The target was a chemotaxis protein, or possibly one domain of it, from unclassified Candidatus Riflebacteria: MIEKNKPLSIVKNESEQAILKARAQALAKEPEKIVPASELLEIITFRLGGETYGIESVYVREVYPLRDFTPLPGVPAFILGIINVRGQILSIVNLKVFFKLPGKGLGDLNKVIILHNNLMKFGLLADEIVGTASVLLSTLQLSLPTITGVGREFMKGITAENLIILDGDKLLNERKMIVHEEIAFTASK

Our starting point was a 63-residue minibinder: MKKYNFKTFEEFAEYAIKELGFSKEDANNFRGTFILMKAPYGDEEYIKYMDKLAEAVDKYINQ

Computed backbone of the complex, before any changes:
Amino acid sequence: MIEKNKPLSIVKNESEQAILKARAQALAKEPEKIVPASELLEIITFRLGGETYGIESVYVREVYPLRDFTPLPGVPAFILGIINVRGQILSIVNLKVFFKLPGKGLGDLNKVIILHNNLMKFGLLADEIVGTASVLLSTLQLSLPTITGVGREFMKGITAENLIILDGDKLLNERKMIVHEEIAFTASK
Amino acid sequence: MKKYNFKTFEEFAEYAIKELGFSKEDANNFRGTFILMKAPYGDEEYIKYMDKLAEAVDKYINQ
Repeated sequence: MIEKNKPLSIVKNESEQAILKARAQALAKEPEKIVPASELLEIITFRLGGETYGIESVYVREVYPLRDFTPLPGVPAFILGIINVRGQILSIVNLKVFFKLPGKGLGDLNKVIILHNNLMKFGLLADEIVGTASVLLSTLQLSLPTITGVGREFMKGITAENLIILDGDKLLNERKMIVHEEIAFTASK
Repeated sequence: MKKYNFKTFEEFAEYAIKELGFSKEDANNFRGTFILMKAPYGDEEYIKYMDKLAEAVDKYINQ
């Protein structure tokens, strides 16, 4: 009922005032749970090359153990190879190579983060899985002073704790015409 | 003999479906690799690497 501890400035915040009003209404009638959650990103976190990276969980289908994979000779080094996951062929990319990060090779903790959208799945090689985090989109810094070059376009931003957030939409979609080209494919069958 | 010369992902996917027996899903599962491959490379280098990818995938299917 009475909040014993917080200064009046909390009540002056418009979003906090809206939360307090909704809470008072729930106490007067039926319980209602209202959580302020605008632009909250749910993040799966993992290690690449001595840094911690994250990607929004909405883009993640599953985390798959790295097992047998088929190397692809002659392709760029950031393409680790392909795997078969329950009968589906997926490519795996090594973002340490693509971002030119330090690293030794494969280890016992390697996992594949399988990304997906409505059209496709593919894997990102992780050095290890760390866990999950919730991050406010408004708090991301767009300046990435330690990451330059083409890889930067696939990054959404960085948190104050140095968590680098990948842009799953850009990893899964070419900017232009994926939907129109897909329809043309299907029609040619 | 030059088999490929793909300039777009869609050309690779059509080849994989028609000639390699891929499902649409399996072909589309290479889209992310092509997005990343297209970012650092100009058209000539990209086409070369698409040829190598198609060759390697062809060998995988035939094993």

The site was largely hydrophobic. The binder's second helix ran from the target's I89 and S91, on a strand, to a patch formed by F78, V93, F98 and F154. Its third helix lay against the target loop carrying L72, V75 and P76. All structures and outcomes here were predicted by computation, and none came from an assay.

## Design 1

We began with Y41F and Y49E. Both binder tyrosines touched target P76, with Y41 also reaching F78 and Y49 reaching V75. Following these changes, the complex showed improved predicted binding, making this the incumbent, our best so far and the base for further changes. Each new residue kept only P76, so the contacts did not explain the gain.

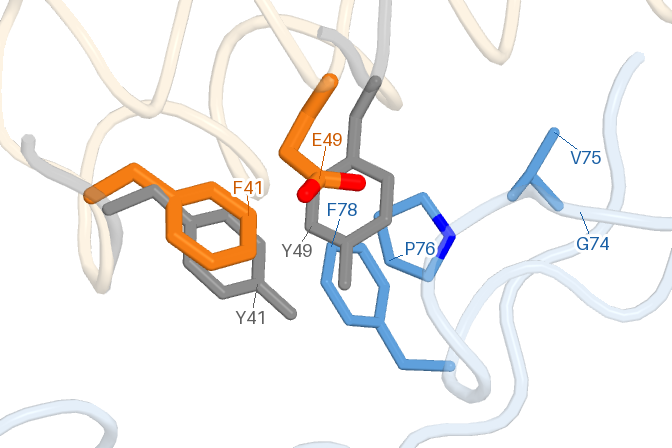
Y49E and Y41F, old side chains gray and new ones orange, beside target V75, P76 and F78 in blue. In every panel, a dashed line is a polar contact in that particular model; the text follows the consensus of the predictions, so the two can differ.

## Design 2

Next came N28I, L36D and E49V. Binder N28 grazed target L119 and M120, L36 sat among F78, V93, F98 and F154, and E49 met P76. Predicted affinity fell far below the incumbent's. No reliable pose emerged, but pushing a charge into that hydrophobic patch was a likely cause.

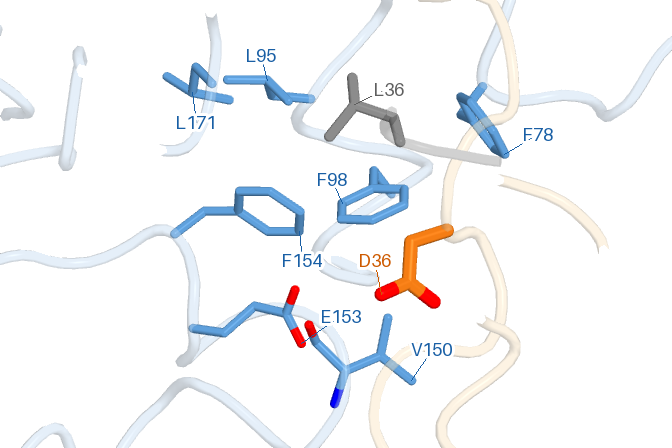
L36D, laid onto the earlier design's pose, near target F78, F98 and F154.

## Design 3

This design combined E25F, A39G and A56T. Binder E25 brushed target Q88, while A39 rested on F154 and A56 on L72. Carrying these changes, the binder was expected to attach far less firmly. It could not be placed with confidence. Glycine may have loosened the helix, or threonine crowded the target loop.

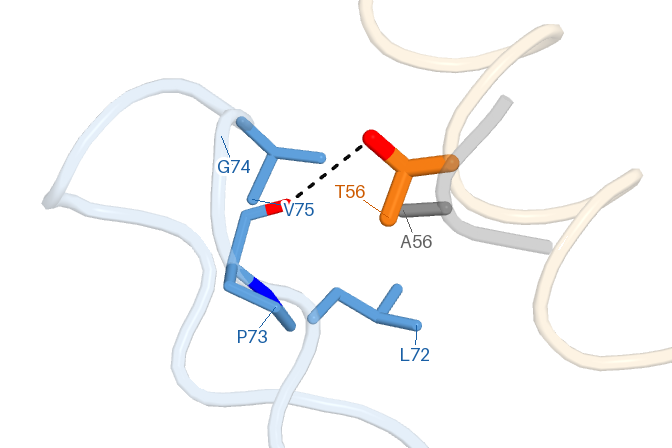
A56T beside target L72, P73, G74 and V75.

## Design 4

Then came E25Q and G32F. Binder E25 lay at the edge of target Q88, and G32 only skimmed M120, F122 and L171. What the pair produced was much weaker modelled binding. Q25 made glancing contacts, while F32 pressed against target V93, F122, F154 and L171. The pose shifted, and binder I35 lost target L172 and N173, suggesting that the ring had wedged the helix aside.

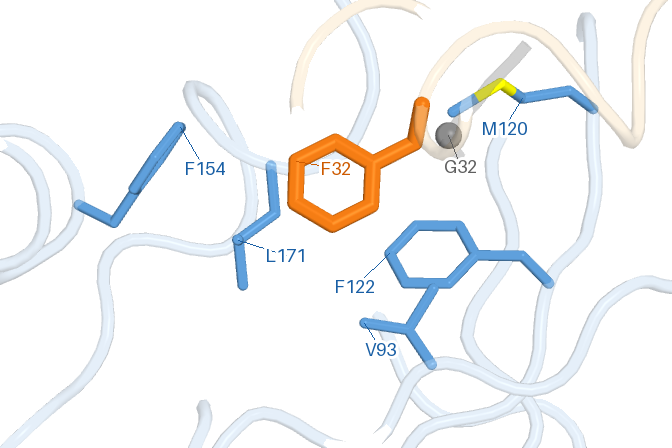
G32F among target V93, F122, F154 and L171.

## Design 5

P40A replaced a binder proline that leaned on target F98 and V150. We introduced it, and what we got was an improvement in predicted binding, and a new incumbent. A40 met target F78 instead, binder F41 regained F78, and L36 reached target F122. Alanine probably let the end of the helix settle more comfortably.

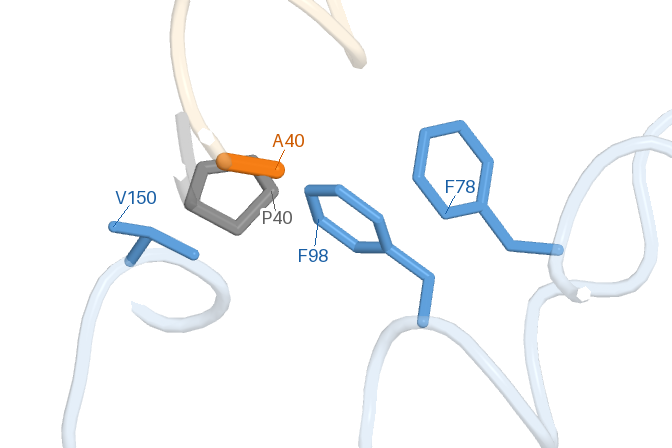
P40A with target F78, F98 and V150.

## Design 6

Here the changes were D26E and K52F. Binder D26 lay against target I89 and hydrogen-bonded to its backbone, and K52 touched G74. Afterward, the modelled complex showed impaired binding. E26 kept the bond but leaned toward target Q88, F52 scarcely reached the loop, and binder N29 lost its backbone hydrogen bond to target S91. The longer acid may have fitted the strand poorly, though either change could have been responsible.

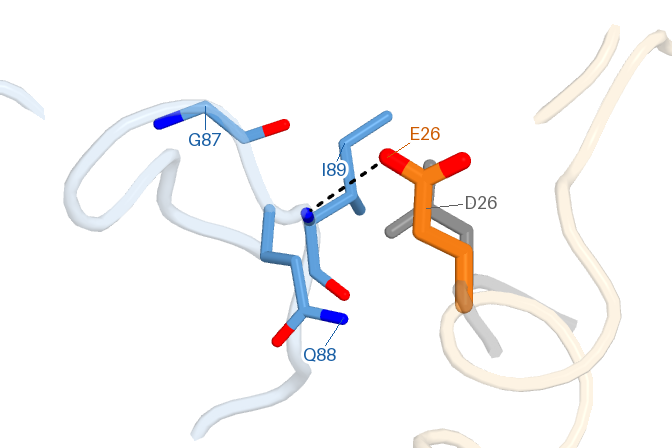
D26E beside target G87, Q88 and I89.

## Design 7

N28Q and G32E altered two lightly engaged binder residues, N28 near target L119 and M120, and G32 near M120, F122 and L171. Computed affinity, with the incumbent as reference, decreased sharply. Q28 stayed peripheral, while E32 pressed into all three of glycine's hydrophobic neighbors. As with phenylalanine, space was plausibly the problem, now compounded by a buried charge.

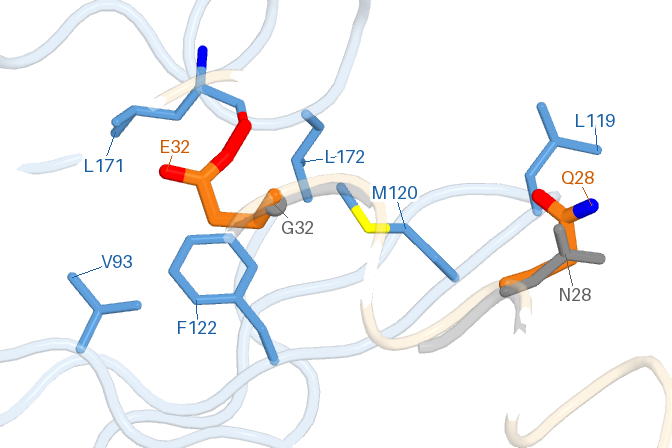
G32E and N28Q near target L119, M120, F122 and L171.

## Design 8

The next pair was N28I and R31Y. Binder R31 lay against target M120, which N28 merely brushed, along with L119. With these changes, the binder was predicted to hold on far less firmly. The pose moved, and neither new residue kept a lasting contact. Losing arginine's long, flexible reach may have mattered.

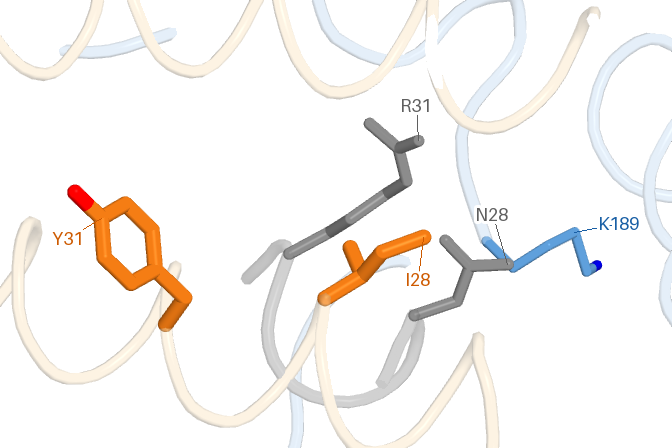
R31Y and N28I, with the old binder laid onto the new pose and target K189 drawn.

## Design 9

G32E, M37V and L53F came together. Binder G32 skimmed target M120, F122 and L171, M37 touched F78 and I79, and L53 touched V75. What they produced was far weaker predicted binding. There was no trustworthy pose to inspect, but I suspected the glutamate, which design 7 had shared.

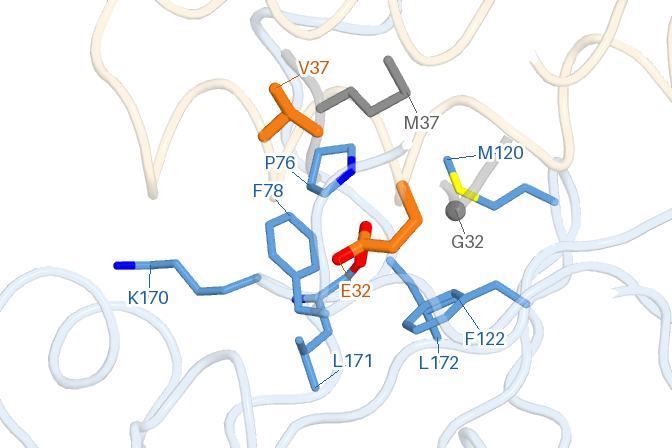
G32E and M37V with target P76, F78, M120, F122 and L171.

## Design 10

We turned to F30Y, K52R and L53Y. Binder F30 covered target I82, I89 and S91, while K52 met G74 and L53 met V75. Once these were in, we got a steep decline in computed binding. Y30 had no stable contact, and R52 only grazed the loop. Y53 reached target L72, V75 and I79 and hydrogen-bonded to S91. The added hydroxyls may have disrupted a mostly nonpolar fit.

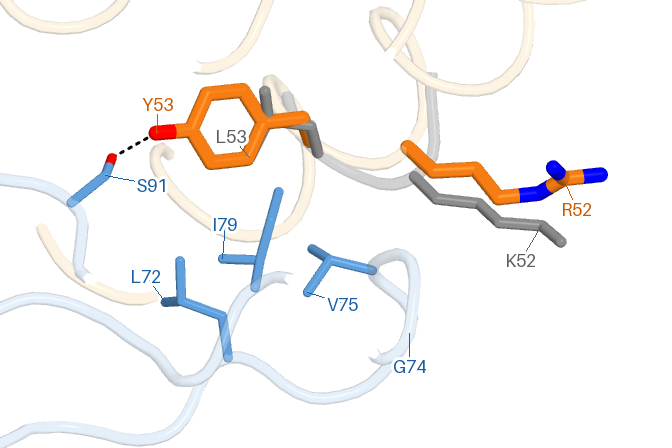
L53Y and K52R with target L72, G74, V75, I79 and S91.

## Design 11

This design carried I35W, E49F and V57Y. Binder I35 nestled against target F154, L172, N173 and E174, E49 touched P76, and V57 just reached L72. Following these changes, the complex showed severely impaired predicted binding. Yet all three rings found partners on the target: W35 met F154 and N173 and hydrogen-bonded to the K170 backbone, F49 met V75, P76 and I79, and Y57 met I82 and I89. The pose shifted, so the combined bulk probably displaced the binder.

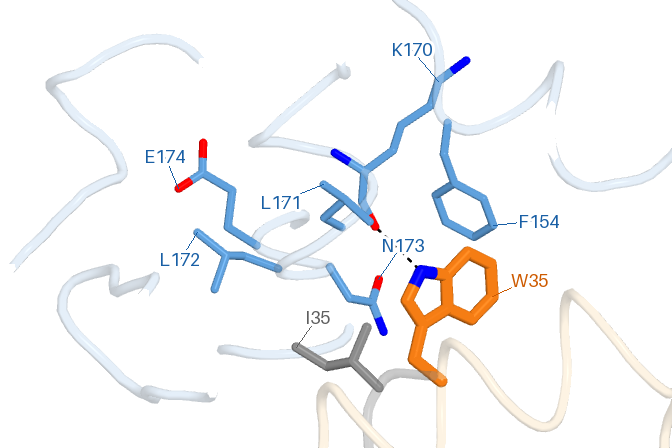
I35W near target F154, K170, L172 and N173.

## Design 12

F30L and A40L followed. Binder F30 rested on target I82, I89 and S91, and A40 on F78. Relative to the incumbent, modelled affinity decreased. L40 added target F98, but L30 retained only a faint touch on S91. The lost aromatic packing likely outweighed that addition.

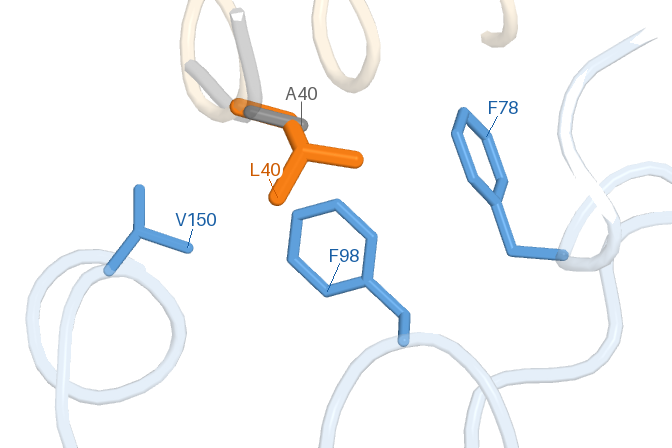
A40L with target F78, F98 and V150.

## Design 13

L53F, on its own, replaced the binder leucine touching target V75. Carrying it, the binder was expected to attach about as firmly as before, and the incumbent stayed. F53 spanned target L72, V75 and I79, while binder N29 lost its bond to target S91, perhaps an even trade. This pointed to the other two changes as the trouble in design 9.

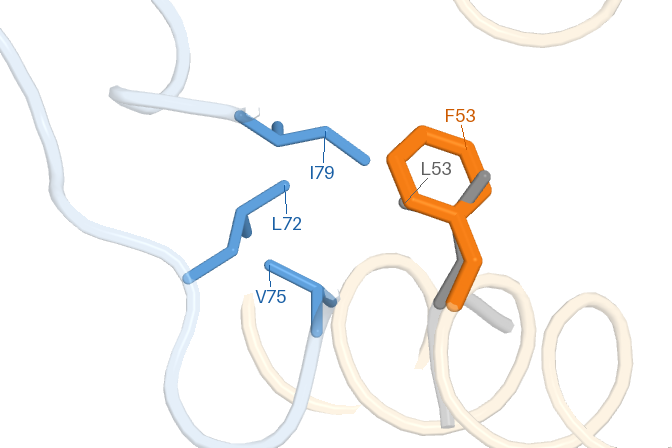
L53F against target L72, V75 and I79.

## Design 14

L53F returned with D51H and I61A. Binder L53 touched target V75, whereas D51 and I61 had no regular partner on the target. What this trio produced was tighter predicted binding, and it became the incumbent. F53 again spanned target L72, V75 and I79, while H51 and A61 stayed off the interface. Since L53F alone had been neutral, one or both companions apparently mattered, for reasons the contacts did not reveal.

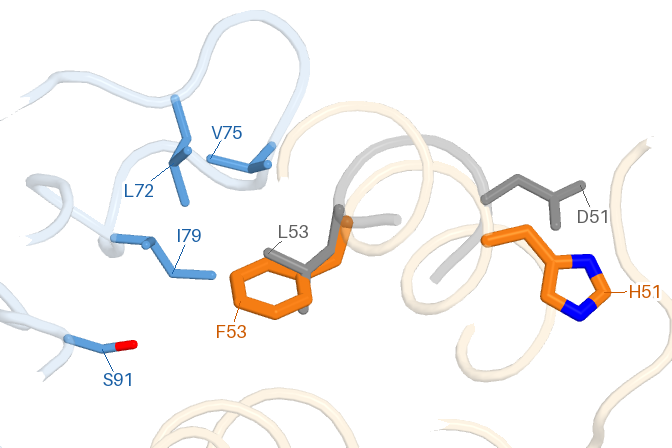
L53F and D51H with target L72, V75, I79 and S91.

## Design 15

D43E lengthened an acid in the binder's third helix that made no consistent target contact. We introduced it and got essentially no shift in predicted binding, so the incumbent remained. E43 also stayed clear of the target, and although binder F41 lost target F78, keeping the same charge away from the interface presumably altered little.

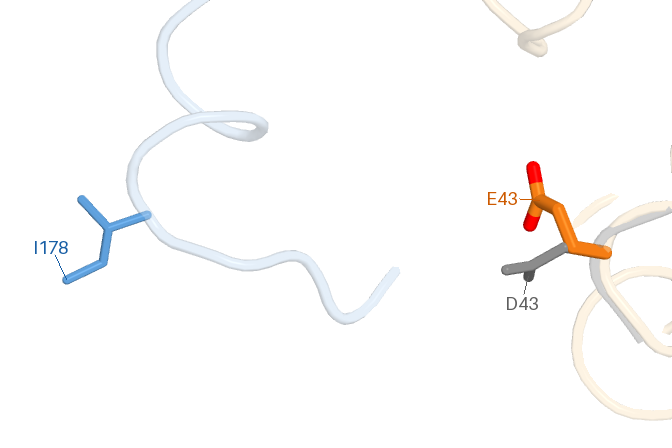
D43E with target I178.

## What the target asked for

The best was design 14, which carried P40A, Y41F, Y49E, D51H, L53F and I61A. It had a confidently modelled interface and was predicted to bind far better than the start: MKKYNFKTFEEFAEYAIKELGFSKEDANNFRGTFILMKAAFGDEEYIKEMHKFAEAVDKYANQ

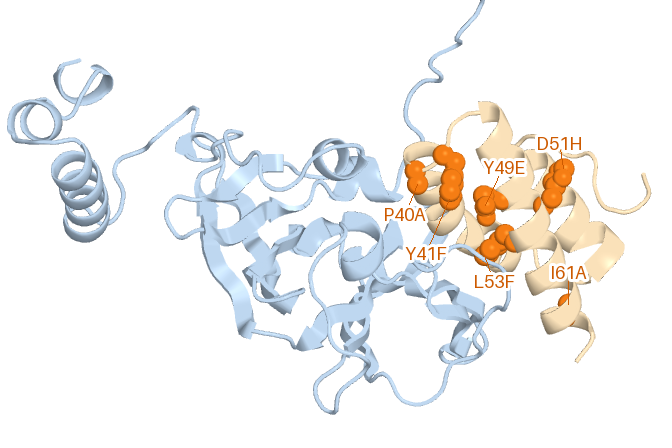
The whole final complex, target pale blue and binder pale orange, with side chains that differ from the start as orange spheres.

The predictions favored an interface carried mainly by the binder's second helix. Polar D26 and N29 hydrogen-bonded to the target backbone at I89, aromatic F30 covered I82, and R31 touched M120 and formed a salt bridge with E174. Aliphatic I35 and L36 gathered around target F154, with binder M37, A40 and F41 around F78. At binder position 40, alanine was preferred to proline, the only gain traced to a single change. On the third helix, position 53 accepted leucine or phenylalanine, small A56 met target L72, and Y60 covered T70 and I82.

The predictions disfavored designs that put bulk or charge at binder G32, charged L36, replaced F30 or R31, or crowded in several large rings. Those warnings came from combined changes, so each remained an inference. Overall, the models favored a snug hydrophobic fit with glycine at position 32, and extra contacts alone were no promise of tighter predicted binding.